Q: What is the target, and where is its site?

A: It is a DUF1353 domain-containing protein from Hyphomicrobiales, possibly just one domain of it. The site combines helical surfaces, rich in hydrophobic side chains, with neighbouring loops.

Q: The target sequence is: MSTERTGELQSLIVAHDRKVGEALAHFEASRQQLQTRDFIVPHSYDGIQTGTIENIDRIRLQWLRPDLFLYIPKAAEPFAFVRHGGKRIVPRTMITDGGTIPKVLGMFGSGLSPMGYLPAFLVHDWEFESHHCGDITNSFEDVRDTMMEILKTMMETGIVNKNIVTFTTIYAGINSPIARGYWNRDPPSCTLPPDQPE

The starting design, a 90-residue minibinder, is: MEEFESEFEFVEEAYRFFEKYKEEFKEVLKSGDPEKQREFVRKLLDSAKNNEMFFIVLLFLDYAAAQGDEEFKEIVDEVLEEYLERKRKQ

This is the structural model for those sequences.
Amino acid sequence: MSTERTGELQSLIVAHDRKVGEALAHFEASRQQLQTRDFIVPHSYDGIQTGTIENIDRIRLQWLRPDLFLYIPKAAEPFAFVRHGGKRIVPRTMITDGGTIPKVLGMFGSGLSPMGYLPAFLVHDWEFESHHCGDITNSFEDVRDTMMEILKTMMETGIVNKNIVTFTTIYAGINSPIARGYWNRDPPSCTLPPDQPE
Amino acid sequence: MEEFESEFEFVEEAYRFFEKYKEEFKEVLKSGDPEKQREFVRKLLDSAKNNEMFFIVLLFLDYAAAQGDEEFKEIVDEVLEEYLERKRKQ
Repeated sequence: MSTERTGELQSLIVAHDRKVGEALAHFEASRQQLQTRDFIVPHSYDGIQTGTIENIDRIRLQWLRPDLFLYIPKAAEPFAFVRHGGKRIVPRTMITDGGTIPKVLGMFGSGLSPMGYLPAFLVHDWEFESHHCGDITNSFEDVRDTMMEILKTMMETGIVNKNIVTFTTIYAGINSPIARGYWNRDPPSCTLPPDQPE
Repeated sequence: MEEFESEFEFVEEAYRFFEKYKEEFKEVLKSGDPEKQREFVRKLLDSAKNNEMFFIVLLFLDYAAAQGDEEFKEIVDEVLEEYLERKRKQ
């Protein structure tokens, strides 16, 4: 990797870290108001549609540091998710933490492994970054529902075991006030890196 | 009234929840009694007052399901789905 590209990647990592830190600070500033909000019931597993996962075996990550990766798509026949309605989502090069599940999961010894659900989190992280870059007009709820659709697709096709508690827990996490605060960062900074050469 | 420690307060609430129910969970699991296990899971779900507490309960149930056998995992799934159906009808 050239010195210029190493410097560019480091700058993107710093921007990513700032963006996450600002989202956490915003959540802390509003936490008390959020605690009094009405209870939001997650959607039923049975009511979620499924789609098609393309080229799951072509997912490629560059390790950057603990819990931080660079997703590098294959140029030919890339990993993609096609929703039940035919909309195709093709994640491109981005910095990802392999999931937006809070560190609190690891602190409590949860059986949930974010890396086991990586394809779903890649699609979700990509749509969040696409929103922050102004490249999509989808709502927070649309992006949440895309994540739940690919997760159910993984469970129904046997990529992962069907697990209603895990499904519901991931739903609650990506539908959380922290996740919405991160979505609502305005003006958001686009933190998508340029594509990496193969 | 924006406290610098808001993130830590959520984590502390989650720790307090885990410590409160961890020993009862161990006893309920050791009992092998499906009805006691259902009642325990129901009790935890019913204790959720808001979205944050519901998330903490889900974190505990995910932990608990990982500790139990397949029969207990099925109980957690069944009770959670029944709970969600009731909430959707309200």

How are its mutations judged?

A: Each trial mutates the best binder so far, the parent sequence, and is compared with it. All structures and outcomes here come from prediction, and none is a laboratory measurement.

Q: What does Glu3→Lys do in the first trial?

A: It scores level with the parent sequence, which stays. Glu3, in binder helix 1, has no steady contact, and lysine only grazes the target's Gly21.

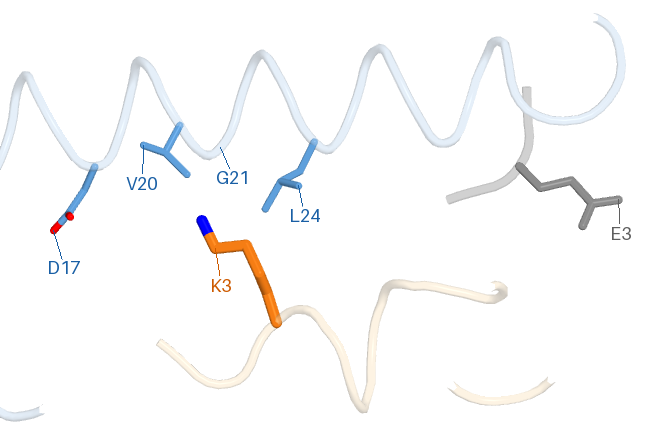
Glu3→Lys near target Gly21 and Leu24, with the old side chain gray, the new one orange and target residues blue. The close-ups each come from a single predicted structure, whose polar contacts are dashed; only those that persist from model to model count as bonds in the text.

Q: What about Glu2→Gln, Glu9→Val, Leu58→Glu and Glu85→Lys together?

A: Predicted affinity falls sharply, and the binder cannot be placed with confidence. The three original glutamates have little or no contact, but Leu58, in helix 3, rests against the target's Thr168 and Thr169. Burying a charge there may be costly, though the trial doesn't isolate it.

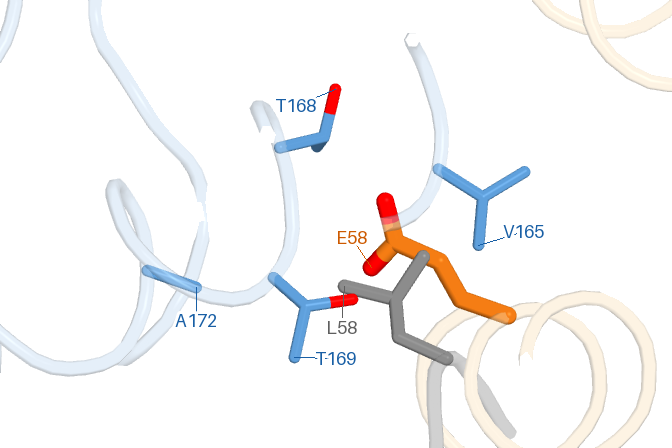
Leu58→Glu beside target Thr168 and Thr169.

Q: And Val11→Pro, Leu59→Asn, Leu80→Arg and Arg88→Lys?

A: This variant is far less likely to bind, by the model, and has no reliable pose. In the parent sequence, Val11 meets the target's Met107, Leu59 its Val104 and Leu105, and Leu80 its Ile164, Val165 and Thr168. Arg88 hydrogen-bonds to the target backbone at Pro42 and His43. Proline could disrupt helix 1, and polar replacements could spoil the leucines' packing.

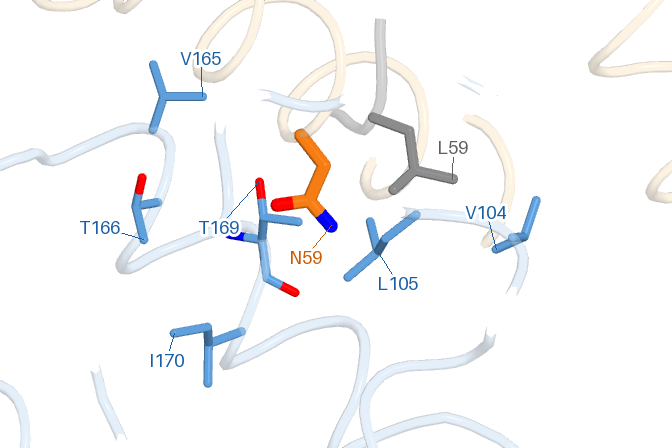
Leu59→Asn, overlaid on the earlier pose, near target Val104 and Leu105.

Q: How do Phe10→Tyr, Phe54→Met, Leu80→Phe and Arg88→Thr fare?

A: They score far below the parent sequence, with no trustworthy pose. Phe10 is marginal to the interface, but Phe54 lies against the target's Phe39 and Pro42. Threonine is probably too short for Arg88's hydrogen bonds, and phenylalanine may crowd position 80. No single cause can be assigned.

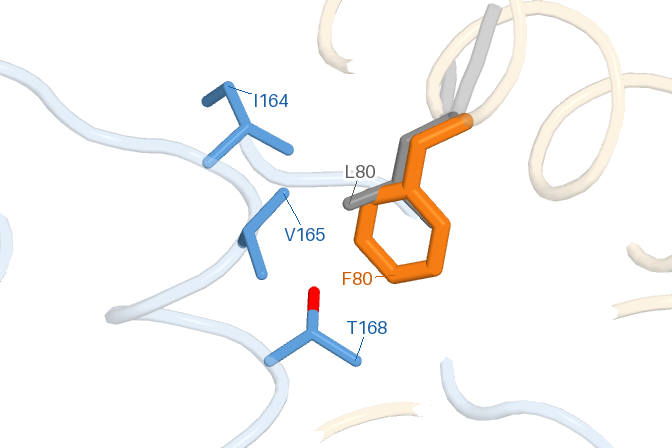
Leu80→Phe beside target Ile164, Val165 and Thr168.

Q: What happens with Asp62→Asn?

A: The modelled interface improves greatly, and this becomes the parent sequence. Asp62, in helix 3, touches the target's Val165 and hydrogen-bonds to Thr166. Asparagine keeps both, adds a hydrogen bond to Thr169 and packs against Leu105. A neutral amide can donate hydrogen bonds and is cheaper to bury than a carboxylate, which plausibly suits this partly hydrophobic spot.

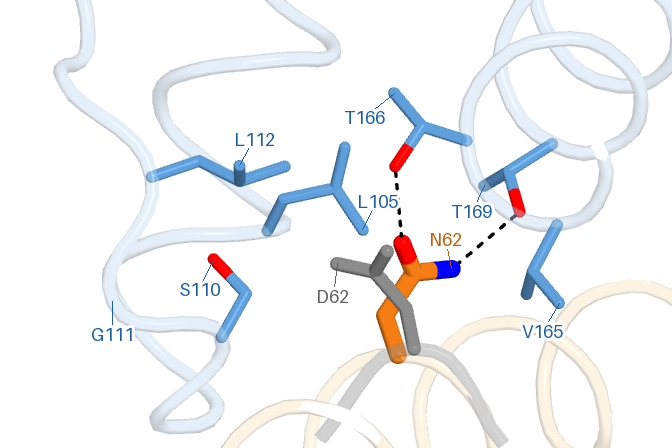
Asp62→Asn among target Leu105, Val165, Thr166 and Thr169.

Q: What does Val76→Ala do?

A: Predicted affinity holds steady, so Val76 stays. Shortening this helix 4 residue loosens its contact with the target's Val165, while the binder's Asp77 gains hydrogen bonds to the nearby target backbone, perhaps compensating.

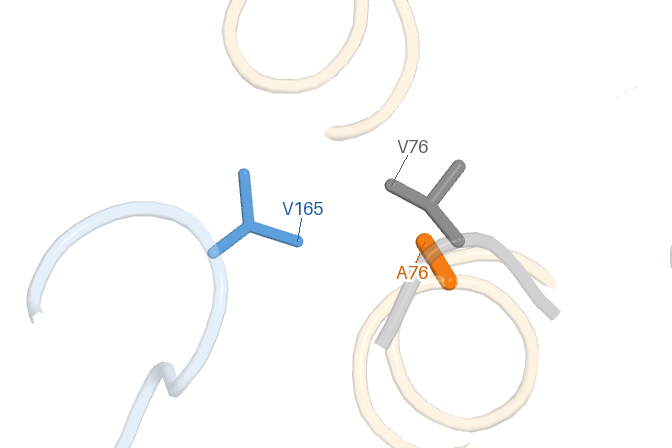
Val76→Ala next to target Val165.

Q: And Phe55→Trp?

A: The binder becomes less likely to bind, by the model. Phe55, in helix 3, sits against the target's Thr169. Tryptophan also reaches Ile101, Val104, Ala172 and Gly173, and hydrogen-bonds to the Thr169 backbone. These added contacts don't explain the decline, though the larger ring may fit awkwardly.

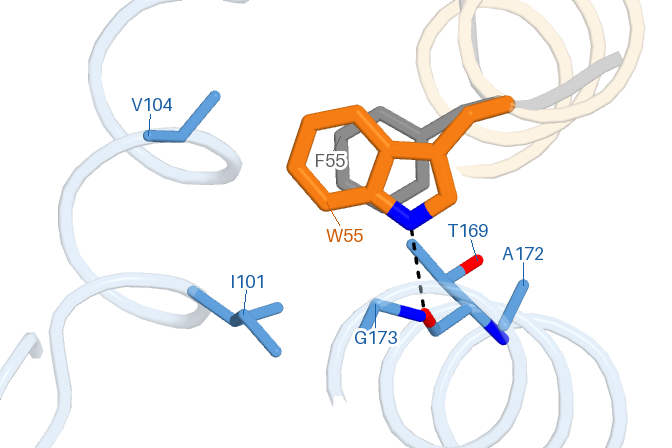
Phe55→Trp among target Ile101, Val104, Thr169, Ala172 and Gly173.

Q: What comes of Glu3→Lys, Glu5→Gln, Asn50→Ser and Asp77→Gln?

A: Predicted affinity rises, and all four enter the parent sequence. Lys3 now leans on the target's Leu24, Gln5 stays clear, and Gln77 still meets Ile164. Ser50, in a binder loop, gives up asparagine's hydrogen bond to the target's Gln35 backbone. The binder's Phe54 and Phe55 pick up the target's Ala172 and Ile101, respectively. Reduced negative charge or a slight reseating might help, but no one mutation can take the credit.

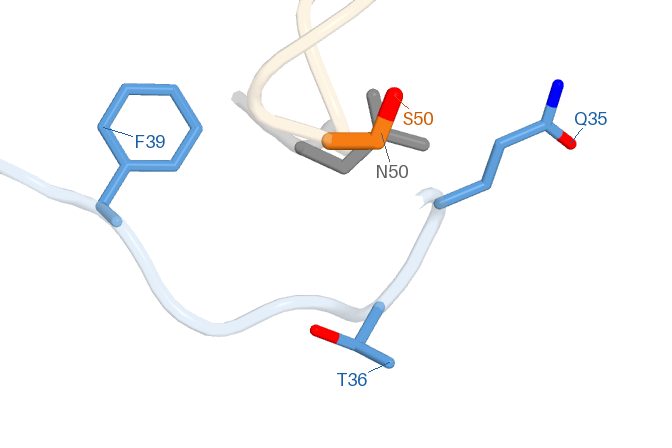
Asn50→Ser near target Gln35 and Phe39.

Q: How does Phe55→Leu compare?

A: It scores below the parent sequence. Phenylalanine here spans the target's Ile101, Thr169 and Gly173, whereas leucine holds only Ile101. The salt bridge from binder Glu13 to target Arg31 also goes. With tryptophan scoring lower too, phenylalanine seems to have the size and shape this space favors.

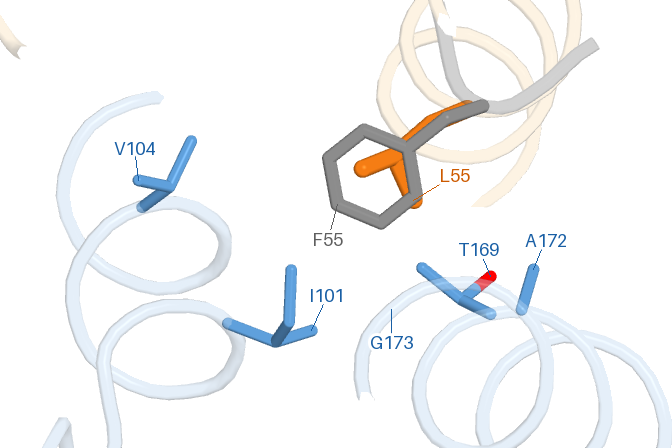
Phe55→Leu near target Ile101, Thr169 and Gly173.

Q: What about Lys3→Glu, Gln5→Glu, Asn62→Asp and Gln77→Asp?

A: The modelled interface deteriorates markedly. These reversions restore four negative charges. Glu3 leaves the target's Leu24, Asp77 only skims Ile164, and Asp62 loses Leu105 and the hydrogen bond to Thr169. Position 62 is the likeliest cause, given its large effect when changed alone.

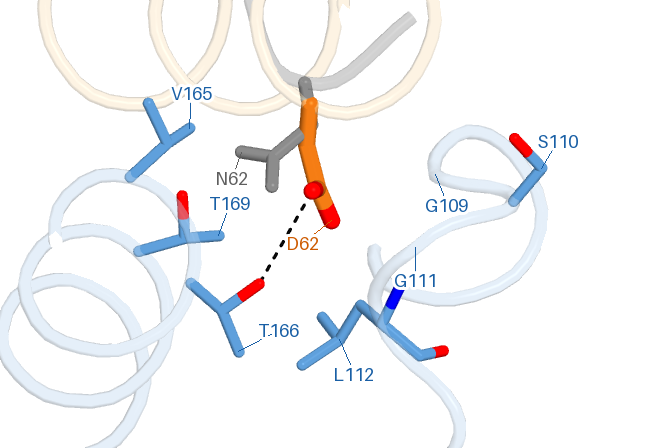
Asn62→Asp near target Val165, Thr166 and Thr169.

Q: What is the result of Tyr83→Phe?

A: It scores about the same and is not kept. Either ring, projecting from helix 4, rests on the target's Phe39, so the hydroxyl appears dispensable.

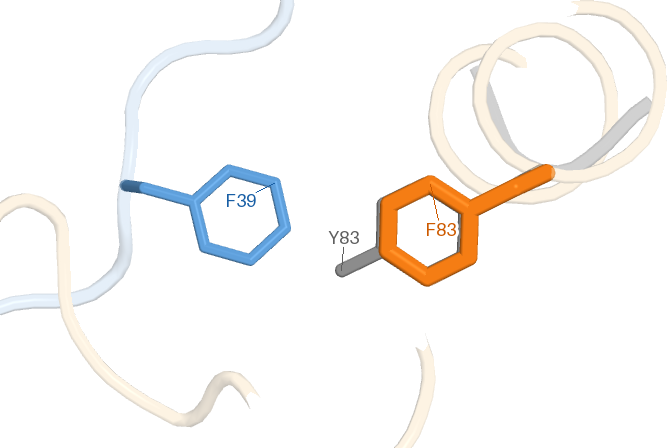
Tyr83→Phe beside target Phe39.

Q: And Asn51→Ser?

A: The binder is about as likely to bind, by the model, and Asn51 stays. This helix 3 asparagine hydrogen-bonds to the target backbone at Asp38 and Ile40. Serine retains only packing against Phe39, suggesting those bonds add little overall.

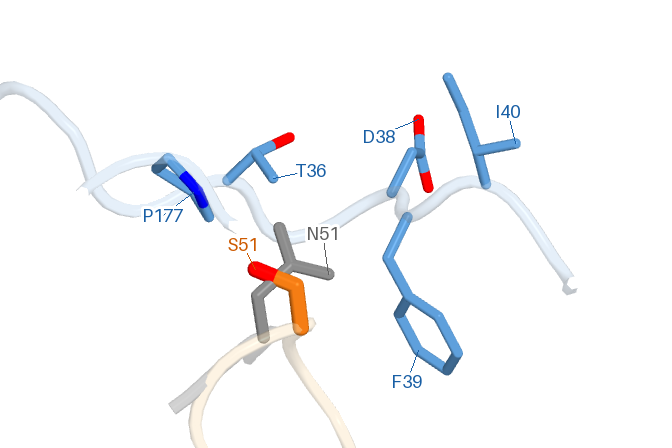
Asn51→Ser beside target Asp38, Phe39 and Ile40.

Q: How do Val11→Glu, Glu13→Arg, Glu52→Leu and Leu80→Met do?

A: Predicted affinity falls steeply. Glu13 and Glu52 both form salt bridges with the target's Arg31, and Glu52 also hydrogen-bonds to Gln35. Their replacements lose all this, and Glu11 makes no steady contact. Met80 still packs against the target's Val165 and Thr168, adding Ile164. Swapping Arg31's acidic partners for a like charge and a hydrophobe is a plausible cause, though not isolated.

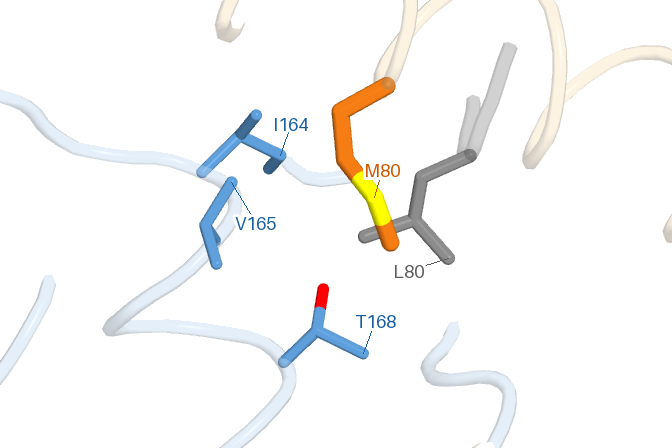
Leu80→Met beside target Ile164, Val165 and Thr168.

Q: What of Glu2→Arg, Lys3→Arg, Lys49→Glu and Glu52→Gln?

A: The modelled interface is of similar quality, and the parent sequence stands. Arg2, Arg3 and Glu49 have no steady contacts, and Gln52 merely brushes the target's Gln35. Both Glu52's and Glu13's salt bridges to the target's Arg31 disappear, so their loss alone seems insufficient to explain the previous trial.

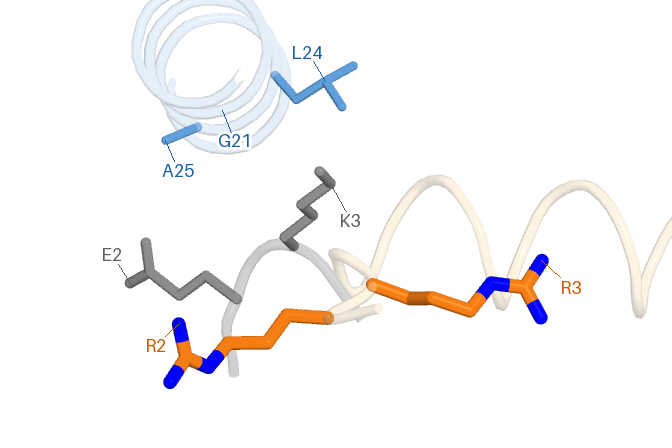
Lys3→Arg and Glu2→Arg near target Gly21, Leu24 and Ala25.

Q: And Glu7→Ile, Leu59→Ile, Ala66→Lys and Leu84→Val?

A: Together they score below the parent sequence. Ile7 and Lys66 keep their respective contacts with the target's Leu24 and Ser110, and Val84 settles against Val41 and Ser44. Ile59 holds the target's Leu105 and Phe108 but loses Val104. Isoleucine's branching near the backbone may fit less well, although the other mutations could contribute.

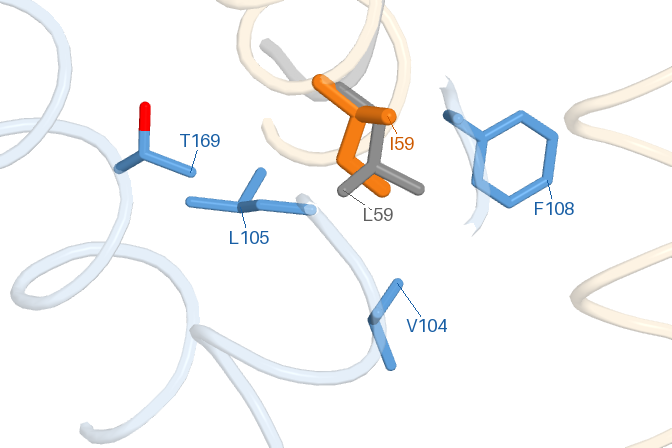
Leu59→Ile near target Val104, Leu105 and Phe108.

Q: What does Leu58→Ala do?

A: Predicted affinity falls. Leucine covers the target's Thr168 and Thr169, while alanine meets only Thr169, despite a new backbone hydrogen bond. The binder's Phe55 and Asn62 lose some packing too, so leucine's bulk probably helps seat helix 3.

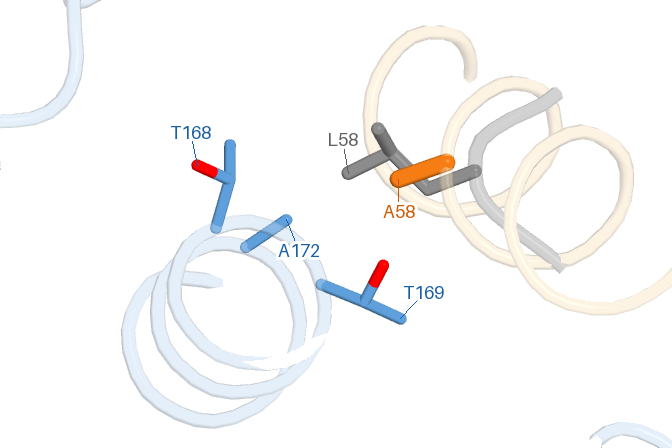
Leu58→Ala beside target Thr168 and Thr169.

Q: How about Val11→Gln?

A: The modelled interface deteriorates. Val11 only lightly touches the target's Met107 and Phe108, and glutamine grazes Val104 instead. Meanwhile the binder's Leu59, Asn62 and Ala66 lose contact with the target's Phe108, Leu105 and Ser110, respectively. Valine may therefore matter indirectly, by supporting the packing around it.

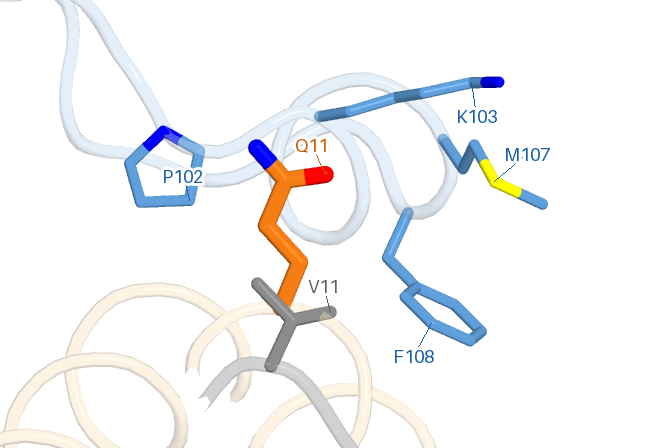
Val11→Gln near target Met107 and Phe108.

Q: What happens with Glu7→Val, Phe10→His, Tyr15→Asp and Asn51→Ser?

A: Predicted affinity is essentially unchanged, and none is kept. Val7 leaves the target's Leu24, His10 has no steady contact, and Ser51 lacks asparagine's hydrogen bonds. Asp15 still touches the target's Phe108, and the binder's Phe4 gains Met107, which may offset the losses.

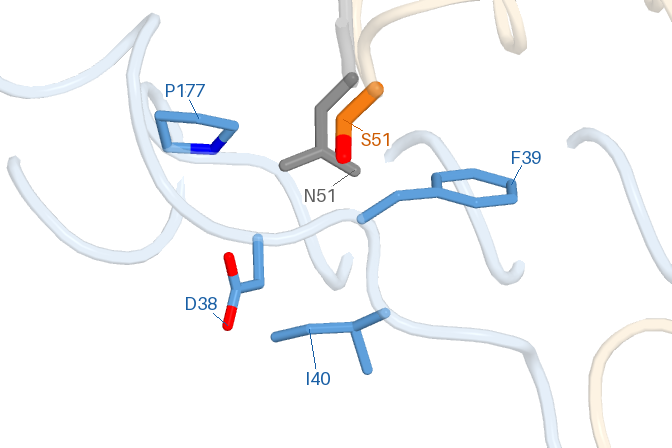
Asn51→Ser near target Asp38, Phe39 and Ile40.

Q: Which design is best overall?

A: The one carrying Asp62→Asn plus Glu3→Lys, Glu5→Gln, Asn50→Ser and Asp77→Gln. It scores far above the start, with a confidently predicted interface.

Its sequence is: MEKFQSEFEFVEEAYRFFEKYKEEFKEVLKSGDPEKQREFVRKLLDSAKSNEMFFIVLLFLNYAAAQGDEEFKEIVQEVLEEYLERKRKQ

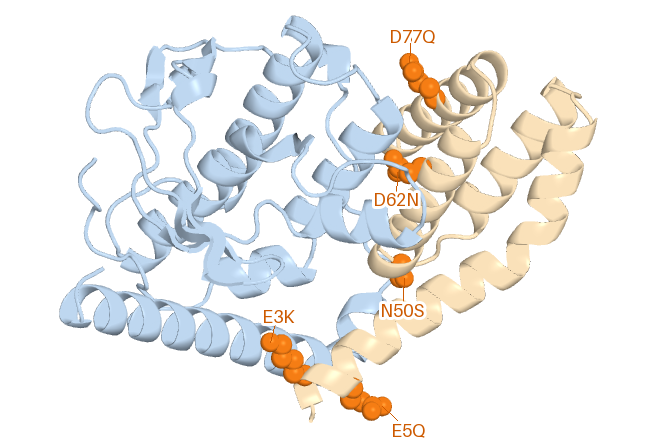
The final complex, with the target pale blue, the binder pale orange and side chains that differ from the start as orange spheres.

Q: What does this target want from a binder?

A: The predictions favor a closely fitted hydrophobic face on helix 3, with a neutral hydrogen-bonding group set into it. The clearest preference is asparagine over aspartate at binder position 62, facing the target's Thr166 and Thr169. Position 55 favors phenylalanine against the target's Ile101, Thr169 and Gly173, and position 58 favors leucine over alanine against Thr168 and Thr169. In helix 1, valine is preferred to glutamine at position 11.

Binder Leu59 on the target's Val104, Leu105 and Phe108 looks worth keeping, as do the hydrophobic Phe54 and Leu80 and the backbone-binding Arg88, though these are changed only in groups. Binder positions 51, 76 and 83 tolerate the modest substitutions tried, and the salt bridges to the target's Arg31 appear optional.

The predictions argue against negative charge at position 62, a larger or smaller residue at 55, trimming Leu58 and, less certainly, polar or charged replacements for the interface leucines.